The binder covers a patch of a bacterial DUF5678 domain-containing protein where helices, strands and loops meet. Aromatic and aliphatic side chains form much of this surface, with charged ones scattered among them. The binder is a nanobody, and both chains are numbered sequentially, without an antibody numbering scheme.

Target sequence: MLKRGTPEFERYWEDQEWALDHYTELMAQYLDQWVAVVNKQVVAAGEGIKEARRVAKEKTGEEHIPVIFLEGSFRVY

Starting nanobody: QVQLQESGGGLVQAGGSLRLSCAASGRPLSRFAMGWFRQAPGKEREFVAAIIVRDGSTKYVDSVKGRFTISRDNSKNTVYLEMNSLKPEDTAVYYCGAMVPYDDDLPNEDFYKYWGQGTQVTVSS

The predicted pose of the binder on its target:
């Protein structure tokens, strides 16, 4: 379980902040995709949040991986 | 950095309604999941409701289903909690929190990095 004050928790939040700080750059590469971030790198991307996280877990072995959607200028829903 | 500000709390009679607001600044809420949590005196903070802002999908604790509605207004960078049929046991300080979406664990407060200072809701019998 993810707990405050552990190295795993700190990396999760650092990766989350990295993705948000680099949103525009990531959007240019991964428009309208979910991207999973580990160690400040995109390790998986796709059209579904669960699939992106699953692939990222398989690739890295990490339990808790932030996944962010790179939103374009228009939403269809 | 995201700053969150709750508003809309107050005193209301049982059976009444309130709408809480969580206004955000710093980053667009569309990049987050937003959650409402509450803490009654002497109790642990508990999950109430959450929304993945981008797609509008929601989750509620069972005790509020059918009575509370979480919603968003992206033009105002704000999330709302509409509370109806309020009961004395709903009395608590209500907090909003934000996290990058982690859809398997929306009720887990440890994934929420940004928090507001809380707004008091008191439901009189």
């Amino acid at each position: 379980m993810l707990k405050r004050g552990t190295p795993e928790f700190e990396r999760y939040w650092e990766d989350q902040e990295w993705a948000l700080d680099h949103y525009t750059e990531l959007m240019a590469q991964y428009l309208d995709q979910w991207v999973a971030v580990v160690n400040k790198q995109v390790v998986a991307a796709g059209e579904g949040i669960k699939e992106a996280r699953r692939v990222a877990k398989e690739k890295t072995g990490e339990e808790h991986i932030p996944v962010i959607f790179l939103e374009g200028s228009f939403r269809v829903y | 950095q995201v700053q969150l500000q709750e508003s809309g709390g107050g005193l209301v009679q049982a059976g009444g309604s309130l709408r809480l607001s969580c206004a955000a600044s710093g980053r667009p809420l569309s990049r987050f999941a937003m959650g409402w949590f509450r803490q009654a005196p002497g109790k642990e903070r508990e999950f109430v409701a959450a929304i993945i802002v981008r797609d509008g999908s929601t989750k509620y604790v069972d005790s509020v289903k059918g009575r509370f509605t979480i919603s968003r207004d992206n033009s105002k960078n704000t999330v709302y909690l509409e509370m109806n049929s309020l009961k004395p046991e709903d009395t608590a300080v209500y907090y909003c929190g934000a996290m990058v979406p982690y859809d398997d664990d929306l009720p887990n407060e440890d994934f929420y990095k940004y928090w507001g200072q809380g707004t008091q809701v008191t439901v009189s019998s």

All structures here are computed, and so is every verdict on whether a substitution strengthens binding, weakens it or leaves it alone; nothing is measured. Each design adds substitutions to the template, meaning the best nanobody so far, and is compared with it. The starting template meets the target through all three binding loops, CDR1, CDR2 and, most extensively, CDR3.

The first design changes Arg54 to Ile in CDR2 and Tyr112 to Lys in CDR3. Arg54 lies against the target's Phe69, and Tyr112 makes a backbone hydrogen bond with the target's Arg4. The pair is predicted to diminish binding. The variant cannot be placed reliably on the target, so its contacts are unknown. A lysine near Arg4 might be repelled, but either substitution could be responsible.

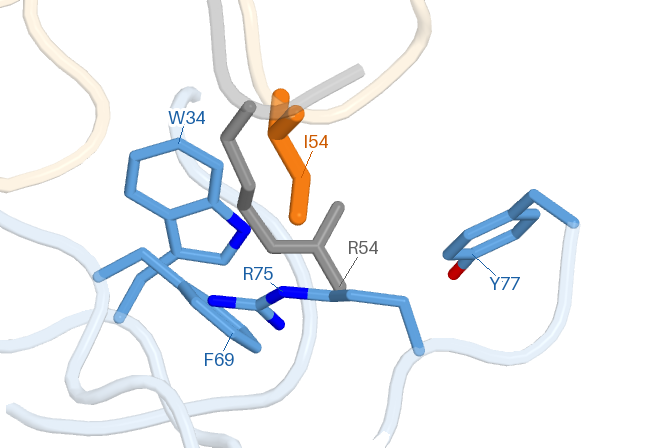
Arg54 to Ile, overlaid on the template's pose near the target's Trp34 and Phe69, with the old side chain gray, the new one orange and target residues blue. These views use one predicted model apiece and draw its polar contacts as dashes; only those that persist from model to model count as bonds in the text.

Next come Arg31 to Ala in CDR1 and Lys113 to Leu in CDR3. Arg31 rests on the target's Tyr23, while Lys113 lies along its Trp13 and forms a salt bridge with its Glu17. In silico, this design outperforms the template by a wide margin and replaces it. The nanobody shifts: Ala31 reaches the target's Ile68 as well as Tyr23, Leu113 sits on Trp13 and Gln16, and the binder's Val100 gains backbone hydrogen bonds with the target's Tyr12 and Gln16. Polar links to the target's Glu17 and Asp21 disappear. Together, the smaller nonpolar side chains probably permit a closer fit that is worth more than the lost salt bridges.

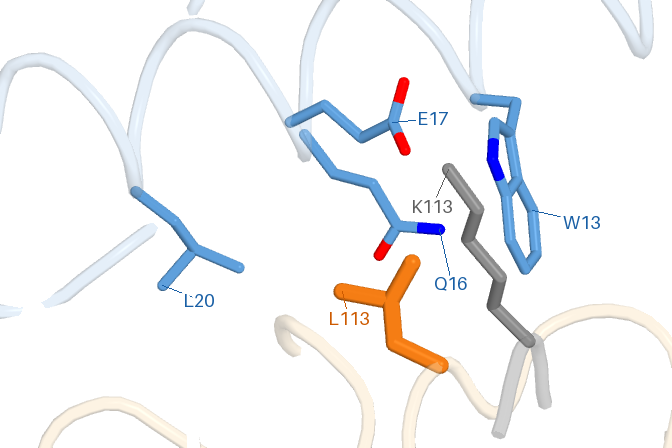
Lys113 to Leu, beside the target's Trp13, Gln16 and Glu17.

Phe32 to Ile, in CDR1, is then combined with Pro101 to Met, in CDR3. Phe32 touches the target's Leu20; Pro101 touches its Ile49 and shares a backbone hydrogen bond with its Val67. Predicted binding falls sharply, and no dependable arrangement of the complex emerges. Removing an aromatic ring and a loop-stiffening proline may unsettle both loops.

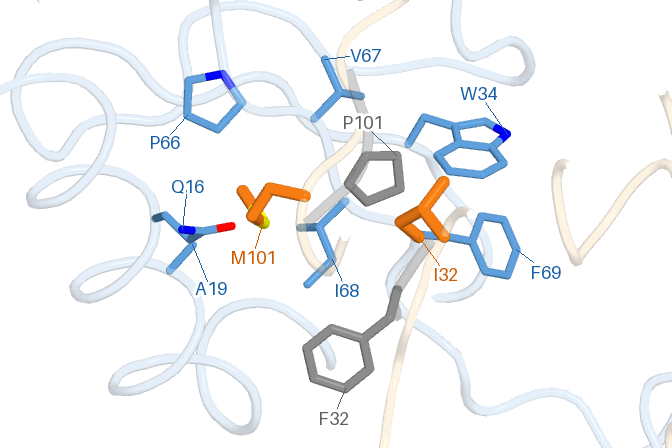
Pro101 to Met and Phe32 to Ile, with the target's Trp34, Val67 and Ile68.

Another design pairs Arg27 to Tyr, in CDR1, with Arg54 to Ile. Arg27 leans on the target's Leu20 and hydrogen-bonds to its backbone. Arg54 now lies across the target's Trp34 and Phe69 and forms a salt bridge with Glu71. The design greatly underperforms in silico. Tyr27 keeps the Leu20 contacts and adds Tyr23, while Ile54 keeps the aromatic contacts but cannot pair with Glu71. That missing salt bridge is a plausible cost, although it is not tested alone.

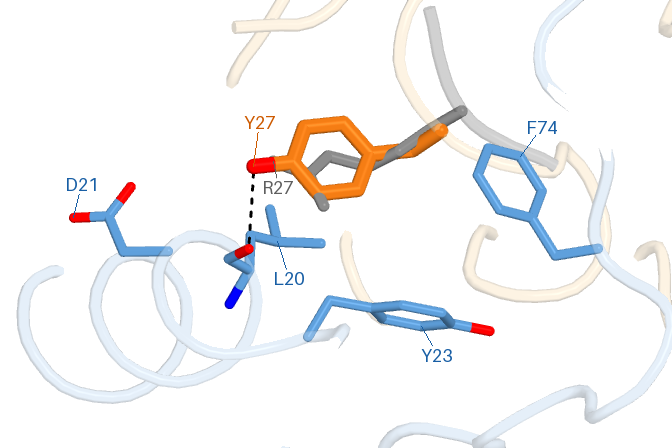
Arg27 to Tyr, near the target's Leu20 and Tyr23.

In CDR3, Tyr112 to Arg accompanies Tyr114 to Phe. These tyrosines only graze the target, at Trp13 and Leu20 respectively. The substitutions are predicted to diminish binding severely, leaving the nanobody's position uncertain. Such light contacts do not explain the loss; Tyr112 may help to shape its own loop.

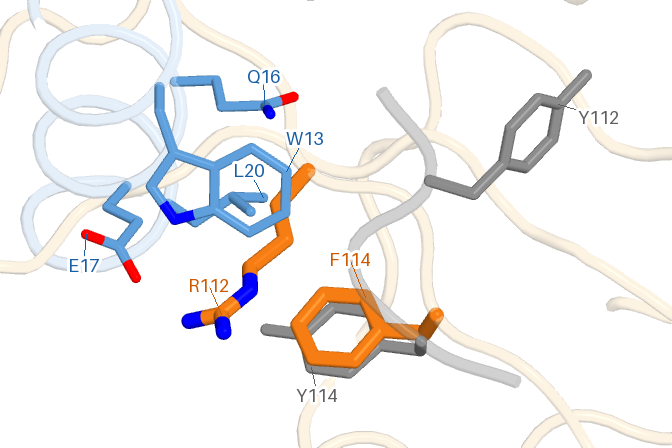
Tyr112 to Arg and Tyr114 to Phe, overlaid on the template's pose by the target's Trp13 and Leu20.

The next design has Gly26 to Leu in CDR1, with Val100 to Leu and Asp105 to Val in CDR3. Gly26 has no lasting contact, and Asp105 just brushes the target's Met1. Val100 is central, touching the target's Gln16, Leu20, Pro66 and Ile68 and making backbone hydrogen bonds with Tyr12 and Gln16. The combination is predicted to boost binding and becomes the template. Leu100 retains Gln16, Leu20 and Ile68, whereas Leu26 only skims the target's Tyr77 and Val105 stays clear. The binder's Pro101 trades its bond with the target's Val67 for one with Arg53 and settles on Trp34, and its Pro28 meets the target's Tyr23. Leucine may fill the central hydrophobic site better, but the three substitutions share the credit.

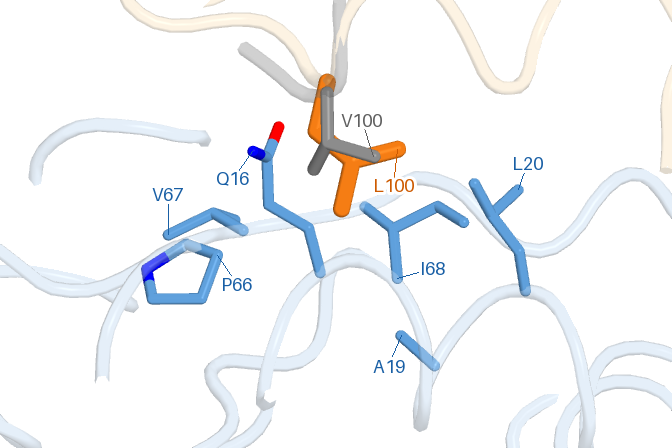
Val100 to Leu, among the target's Gln16, Leu20 and Ile68.

Arg27 to Asn is tried with Asp110 to Arg, in CDR3. Arg27 bonds to the backbone of the target's Leu20 and rests on Tyr23; Asp110 touches the target's Phe9 and forms a salt bridge with Arg4. Computed binding is much weaker, and the model finds no convincing way to dock the variant. Reversing the charge opposite Arg4 probably turns attraction into repulsion, and asparagine may be too short to replace Arg27.

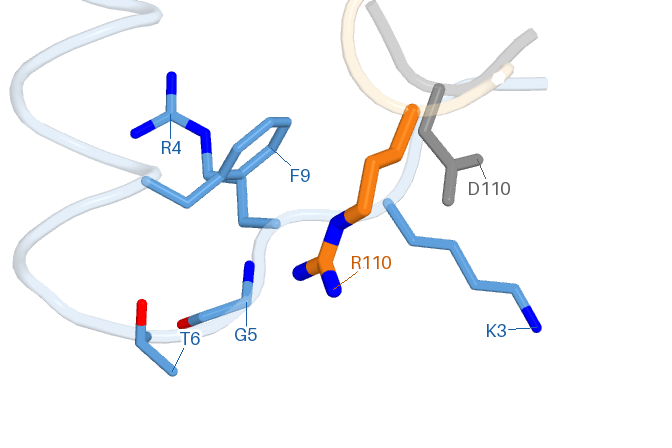
Asp110 to Arg, near the target's Arg4 and Phe9.

Arg27 to Ala and Leu100 to Met follow, altering the CDR1 contact with the target's Leu20 and Tyr23 and the CDR3 contact with Gln16, Leu20 and Ile68. This design underperforms badly in silico. Ala27 merely brushes the target's Phe74. Met100 keeps leucine's neighbors and adds Pro66, but lacks the backbone hydrogen bond with Gln16. Both positions thus give up hydrogen bonds, which likely outweighs the added packing.

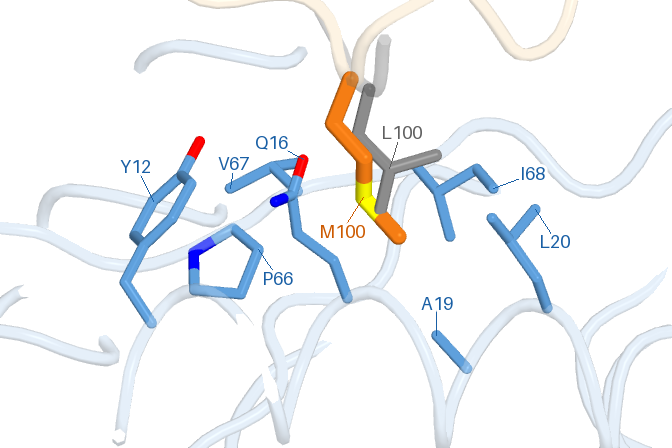
Leu100 to Met, with the target's Gln16, Leu20, Pro66 and Ile68.

Leu100 to Phe is joined by Tyr112 to His. The leucine occupies the site between the target's Gln16, Leu20 and Ile68, and the tyrosine lightly meets Trp13. A large drop in binding is predicted, with no trustworthy structure to inspect. The larger ring at position 100 could crowd the site, or the loop could miss Tyr112.

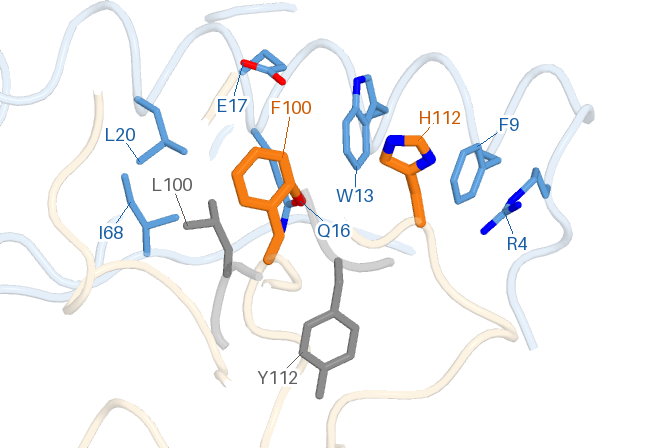
Leu100 to Phe and Tyr112 to His, near the target's Trp13, Gln16, Leu20 and Ile68.

Leu100 to Phe is also paired with Tyr102 to His, next to that same site in CDR3. Tyr102 lies against the target's Tyr12 and Arg53 and hydrogen-bonds to His64. The design falls far short of the template in silico. Phe100 preserves leucine's contacts and reaches Ala19, so it can be accommodated, but the binder's Pro28 and Ala31 leave the target's Tyr23, and its Ser30 comes off Glu71. His102 touches His64 without the hydrogen bond. Extra bulk at the center may lift CDR1 away, compounding that loss.

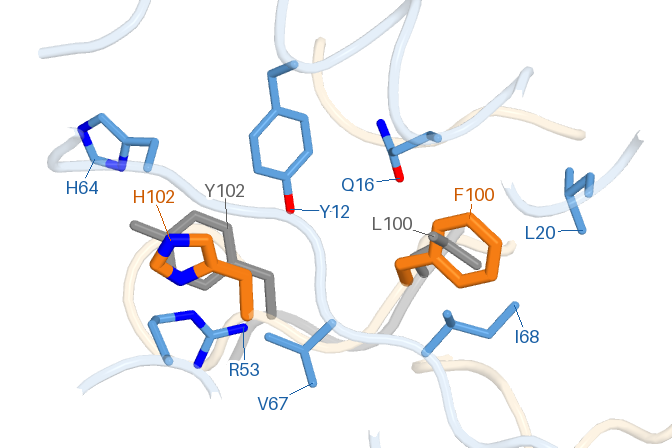
Leu100 to Phe and Tyr102 to His, with the target's Tyr12, Gln16, Arg53 and His64.

Three side chains shrink in the next design: Arg27 to Thr, Tyr102 to Ser and Tyr114 to Val. The originals contact the target at Leu20 and Tyr23, at Tyr12, Arg53 and His64, and at Leu20, respectively. The changes are predicted to diminish binding. Thr27 touches Leu20 without a hydrogen bond, Ser102 hardly reaches its neighbors, and Val114 loses contact. A new salt bridge from the binder's Asp103 to the target's Arg53 apparently cannot make up the difference.

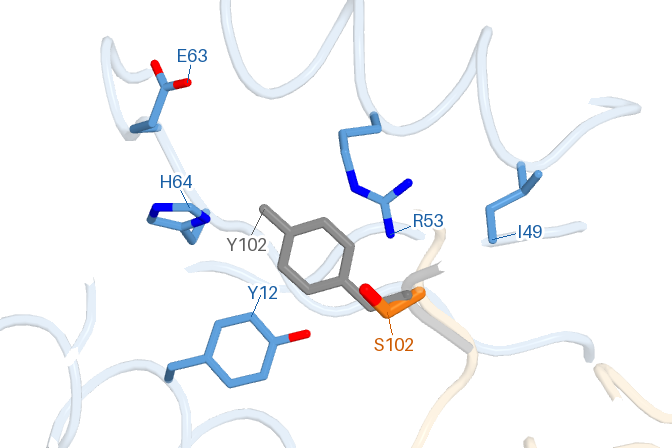
Tyr102 to Ser, near the target's Tyr12, Arg53 and His64.

Pro101 to Phe is then tested with Tyr114 to Val. Pro101 rests on the target's Trp34 and makes a backbone hydrogen bond with Arg53, while Tyr114 covers Leu20. Modelled binding declines steeply. Phe101 lies against Arg53 and Val67, abandoning Trp34 and the hydrogen bond, and Val114 is out of reach. The binder's Leu100 and Tyr102 also lose the target's Leu20 and Tyr12, suggesting that the bulky ring displaces this stretch of CDR3.

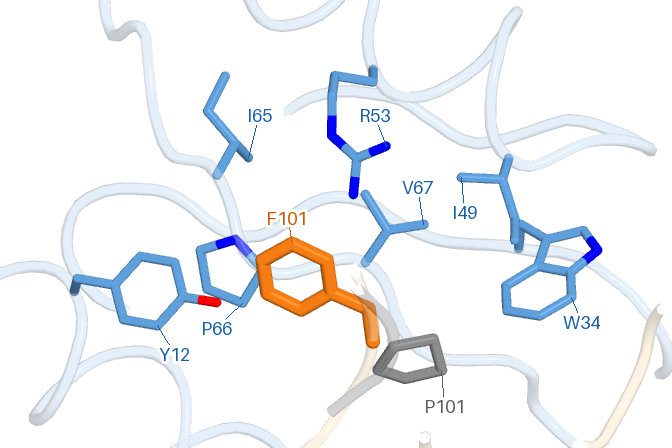
Pro101 to Phe, with the target's Trp34, Arg53 and Val67.

Asp110 to His and Leu113 to Ile alter the residues facing the target's Arg4 and Phe9 and its Trp13 and Gln16, respectively. The design underperforms in silico. Ile113 keeps leucine's contacts, while His110 leaves Phe9 and offers Arg4 a hydrogen bond instead of a salt bridge. The lost negative charge is the more evident explanation.

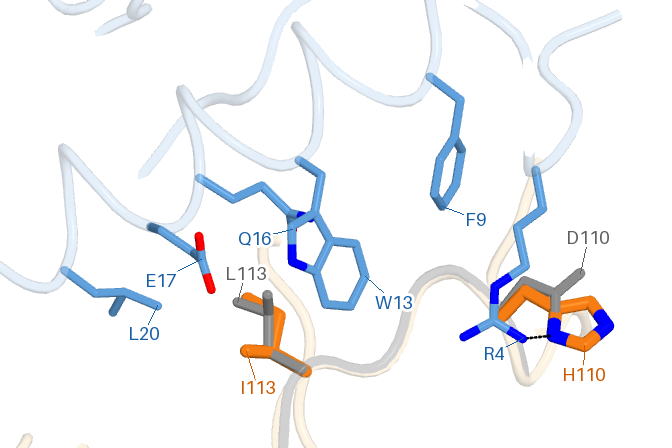
Leu113 to Ile and Asp110 to His, near the target's Arg4, Phe9, Trp13 and Gln16.

The same two contact sites receive Asp110 to Val and Leu113 to Gln. These substitutions, too, are predicted to diminish binding. Val110 touches the target's Phe9 but loses Arg4. Gln113 stays on Trp13 and hydrogen-bonds to Gln16 and Glu17, and the binder's Asp103 pairs with the target's Lys50. These gains seem not to repay the broken Arg4 salt bridge and the packing lost elsewhere on the target's Tyr23 and Phe9.

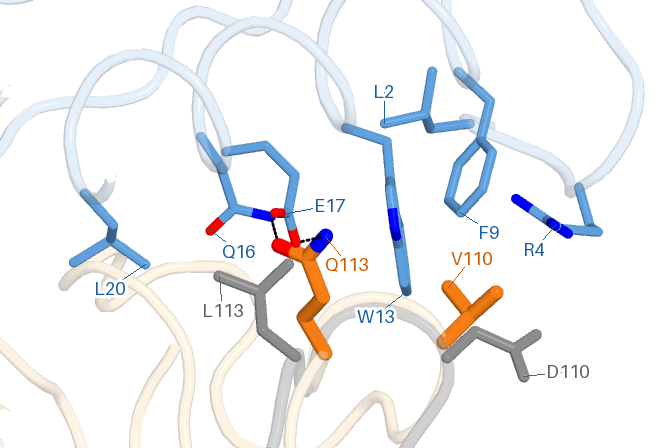
Leu113 to Gln and Asp110 to Val, with the target's Arg4, Trp13, Gln16 and Glu17.

Pro101 to Ile and Tyr102 to Leu replace the neighbors that meet the target's Trp34 and Arg53 and its Tyr12, Arg53 and His64. In silico, the result underperforms the template. Ile101 keeps proline's contacts and adds Ile49 and a backbone bond with Val67. Leu102 touches Tyr12, His64 and Ile65 but loses Arg53 and the hydrogen bond to His64. Tyrosine's ring and hydroxyl, or proline's rigidity, may matter more than the added contacts.

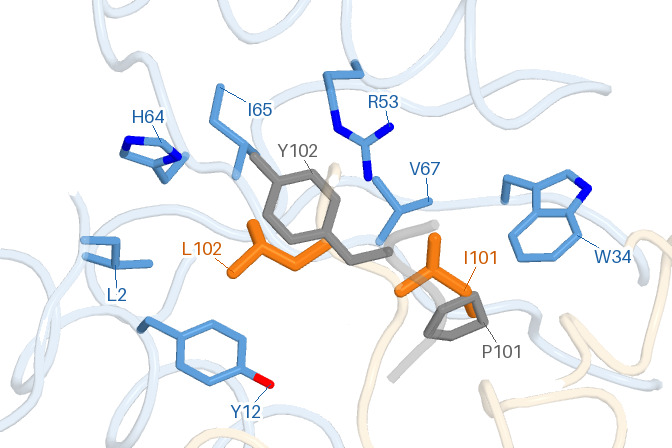
Tyr102 to Leu and Pro101 to Ile, with the target's Tyr12, Trp34, Arg53 and His64.

Leu26 to Gly, Leu100 to Arg and Leu113 to Phe come next. Leu26 skims the target's Tyr77, Leu100 sits among Gln16, Leu20 and Ile68, and Leu113 lies on Trp13 and Gln16. The set is predicted to diminish binding greatly, and the complex has no well-defined structure. A charge forced into the largely hydrophobic central site is the likeliest cause, though not an isolated one.

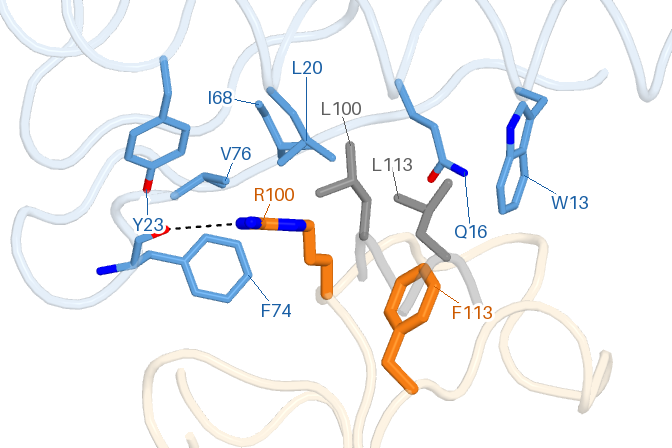
Leu100 to Arg and Leu113 to Phe, near the target's Trp13, Gln16, Leu20 and Ile68.

One design alters all three loops, with Ala31 to Gly, Asp55 to Gln and Pro101 to Leu. Ala31 touches the target's Tyr23 and Ile68, Asp55 grazes Ile49, and Pro101 meets Trp34 and Arg53. It heavily underperforms in silico, and its placement is unreliable. Gaining a glycine and losing a proline may leave CDR1 and CDR3 too flexible.

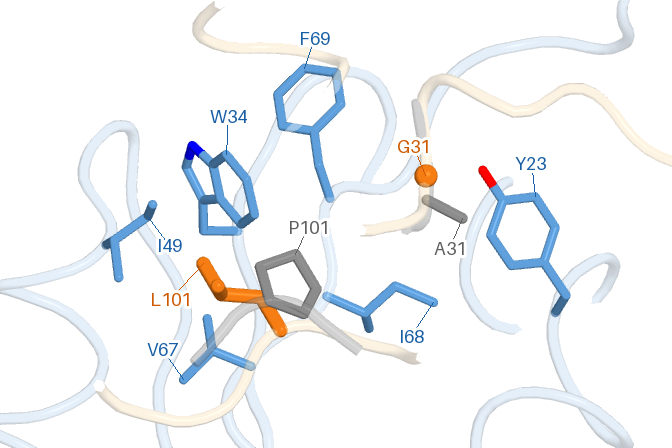
Pro101 to Leu and Ala31 to Gly, with the target's Tyr23, Trp34 and Ile68.

Pro107 to Asp is combined with Tyr114 to Leu, both in CDR3. Pro107 makes no persistent contact, and Tyr114 rests on the target's Leu20. The pair is predicted to boost binding and is carried forward. Asp107 stays off the target, Leu114 only brushes Leu20, and the binder's Ser30 loses its packing against the target's Glu71. The contacts do not account for the gain, which may arise from loop shape or overall charge.

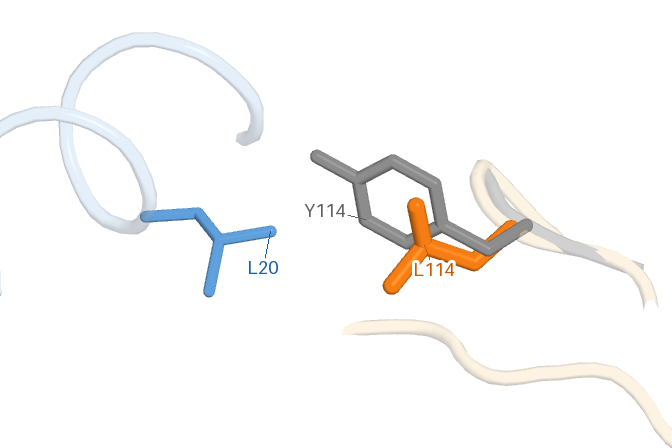
Tyr114 to Leu, beside the target's Leu20.

This last template is the best design overall. It carries Leu26, Ala31, Leu100, Val105, Asp107, Leu113 and Leu114, has a confidently modelled interface, and far outperforms the starting nanobody in silico.

Final nanobody: QVQLQESGGGLVQAGGSLRLSCAASLRPLSAFAMGWFRQAPGKEREFVAAIIVRDGSTKYVDSVKGRFTISRDNSKNTVYLEMNSLKPEDTAVYYCGAMLPYDDVLDNEDFYLLWGQGTQVTVSS

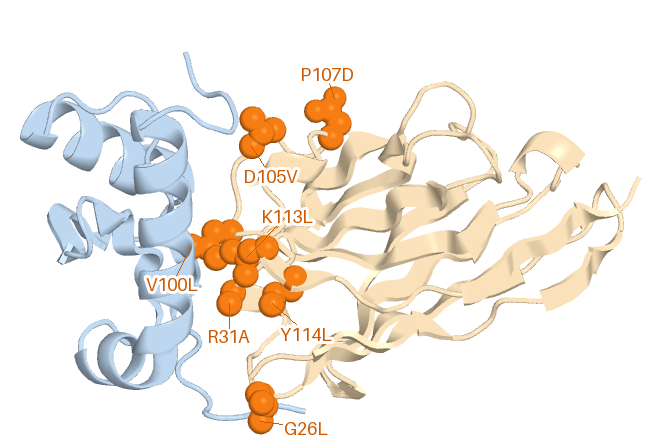
The whole final complex, with the target pale blue, the binder pale orange and the side chains that differ from the start as orange spheres.

Because substitutions are always tested in groups, the preference at each position is an inference. The predictions favor a close, nonpolar fit at the center: leucine at binder position 100 against the target's Gln16 and Ile68, alanine at 31 against Tyr23 and Ile68, and leucine at 113 on Trp13. The binder's Phe32, Pro101 and Phe111 extend this packing over the target's Leu20, Trp34 and Phe9, respectively.

Around that center, the predictions favor specific polar partners: the binder's Arg27 for the backbone of the target's Leu20, Arg54 for Glu71, Tyr102 for His64 and Asp110 for Arg4. Salt bridges to the target's Glu17 and Asp21 appear dispensable. The changes to avoid are a bulky, flexible or charged side chain at binder position 100, replacement of Pro101 or Tyr112, and loss of those polar partners, even when the substitute makes new contacts of its own.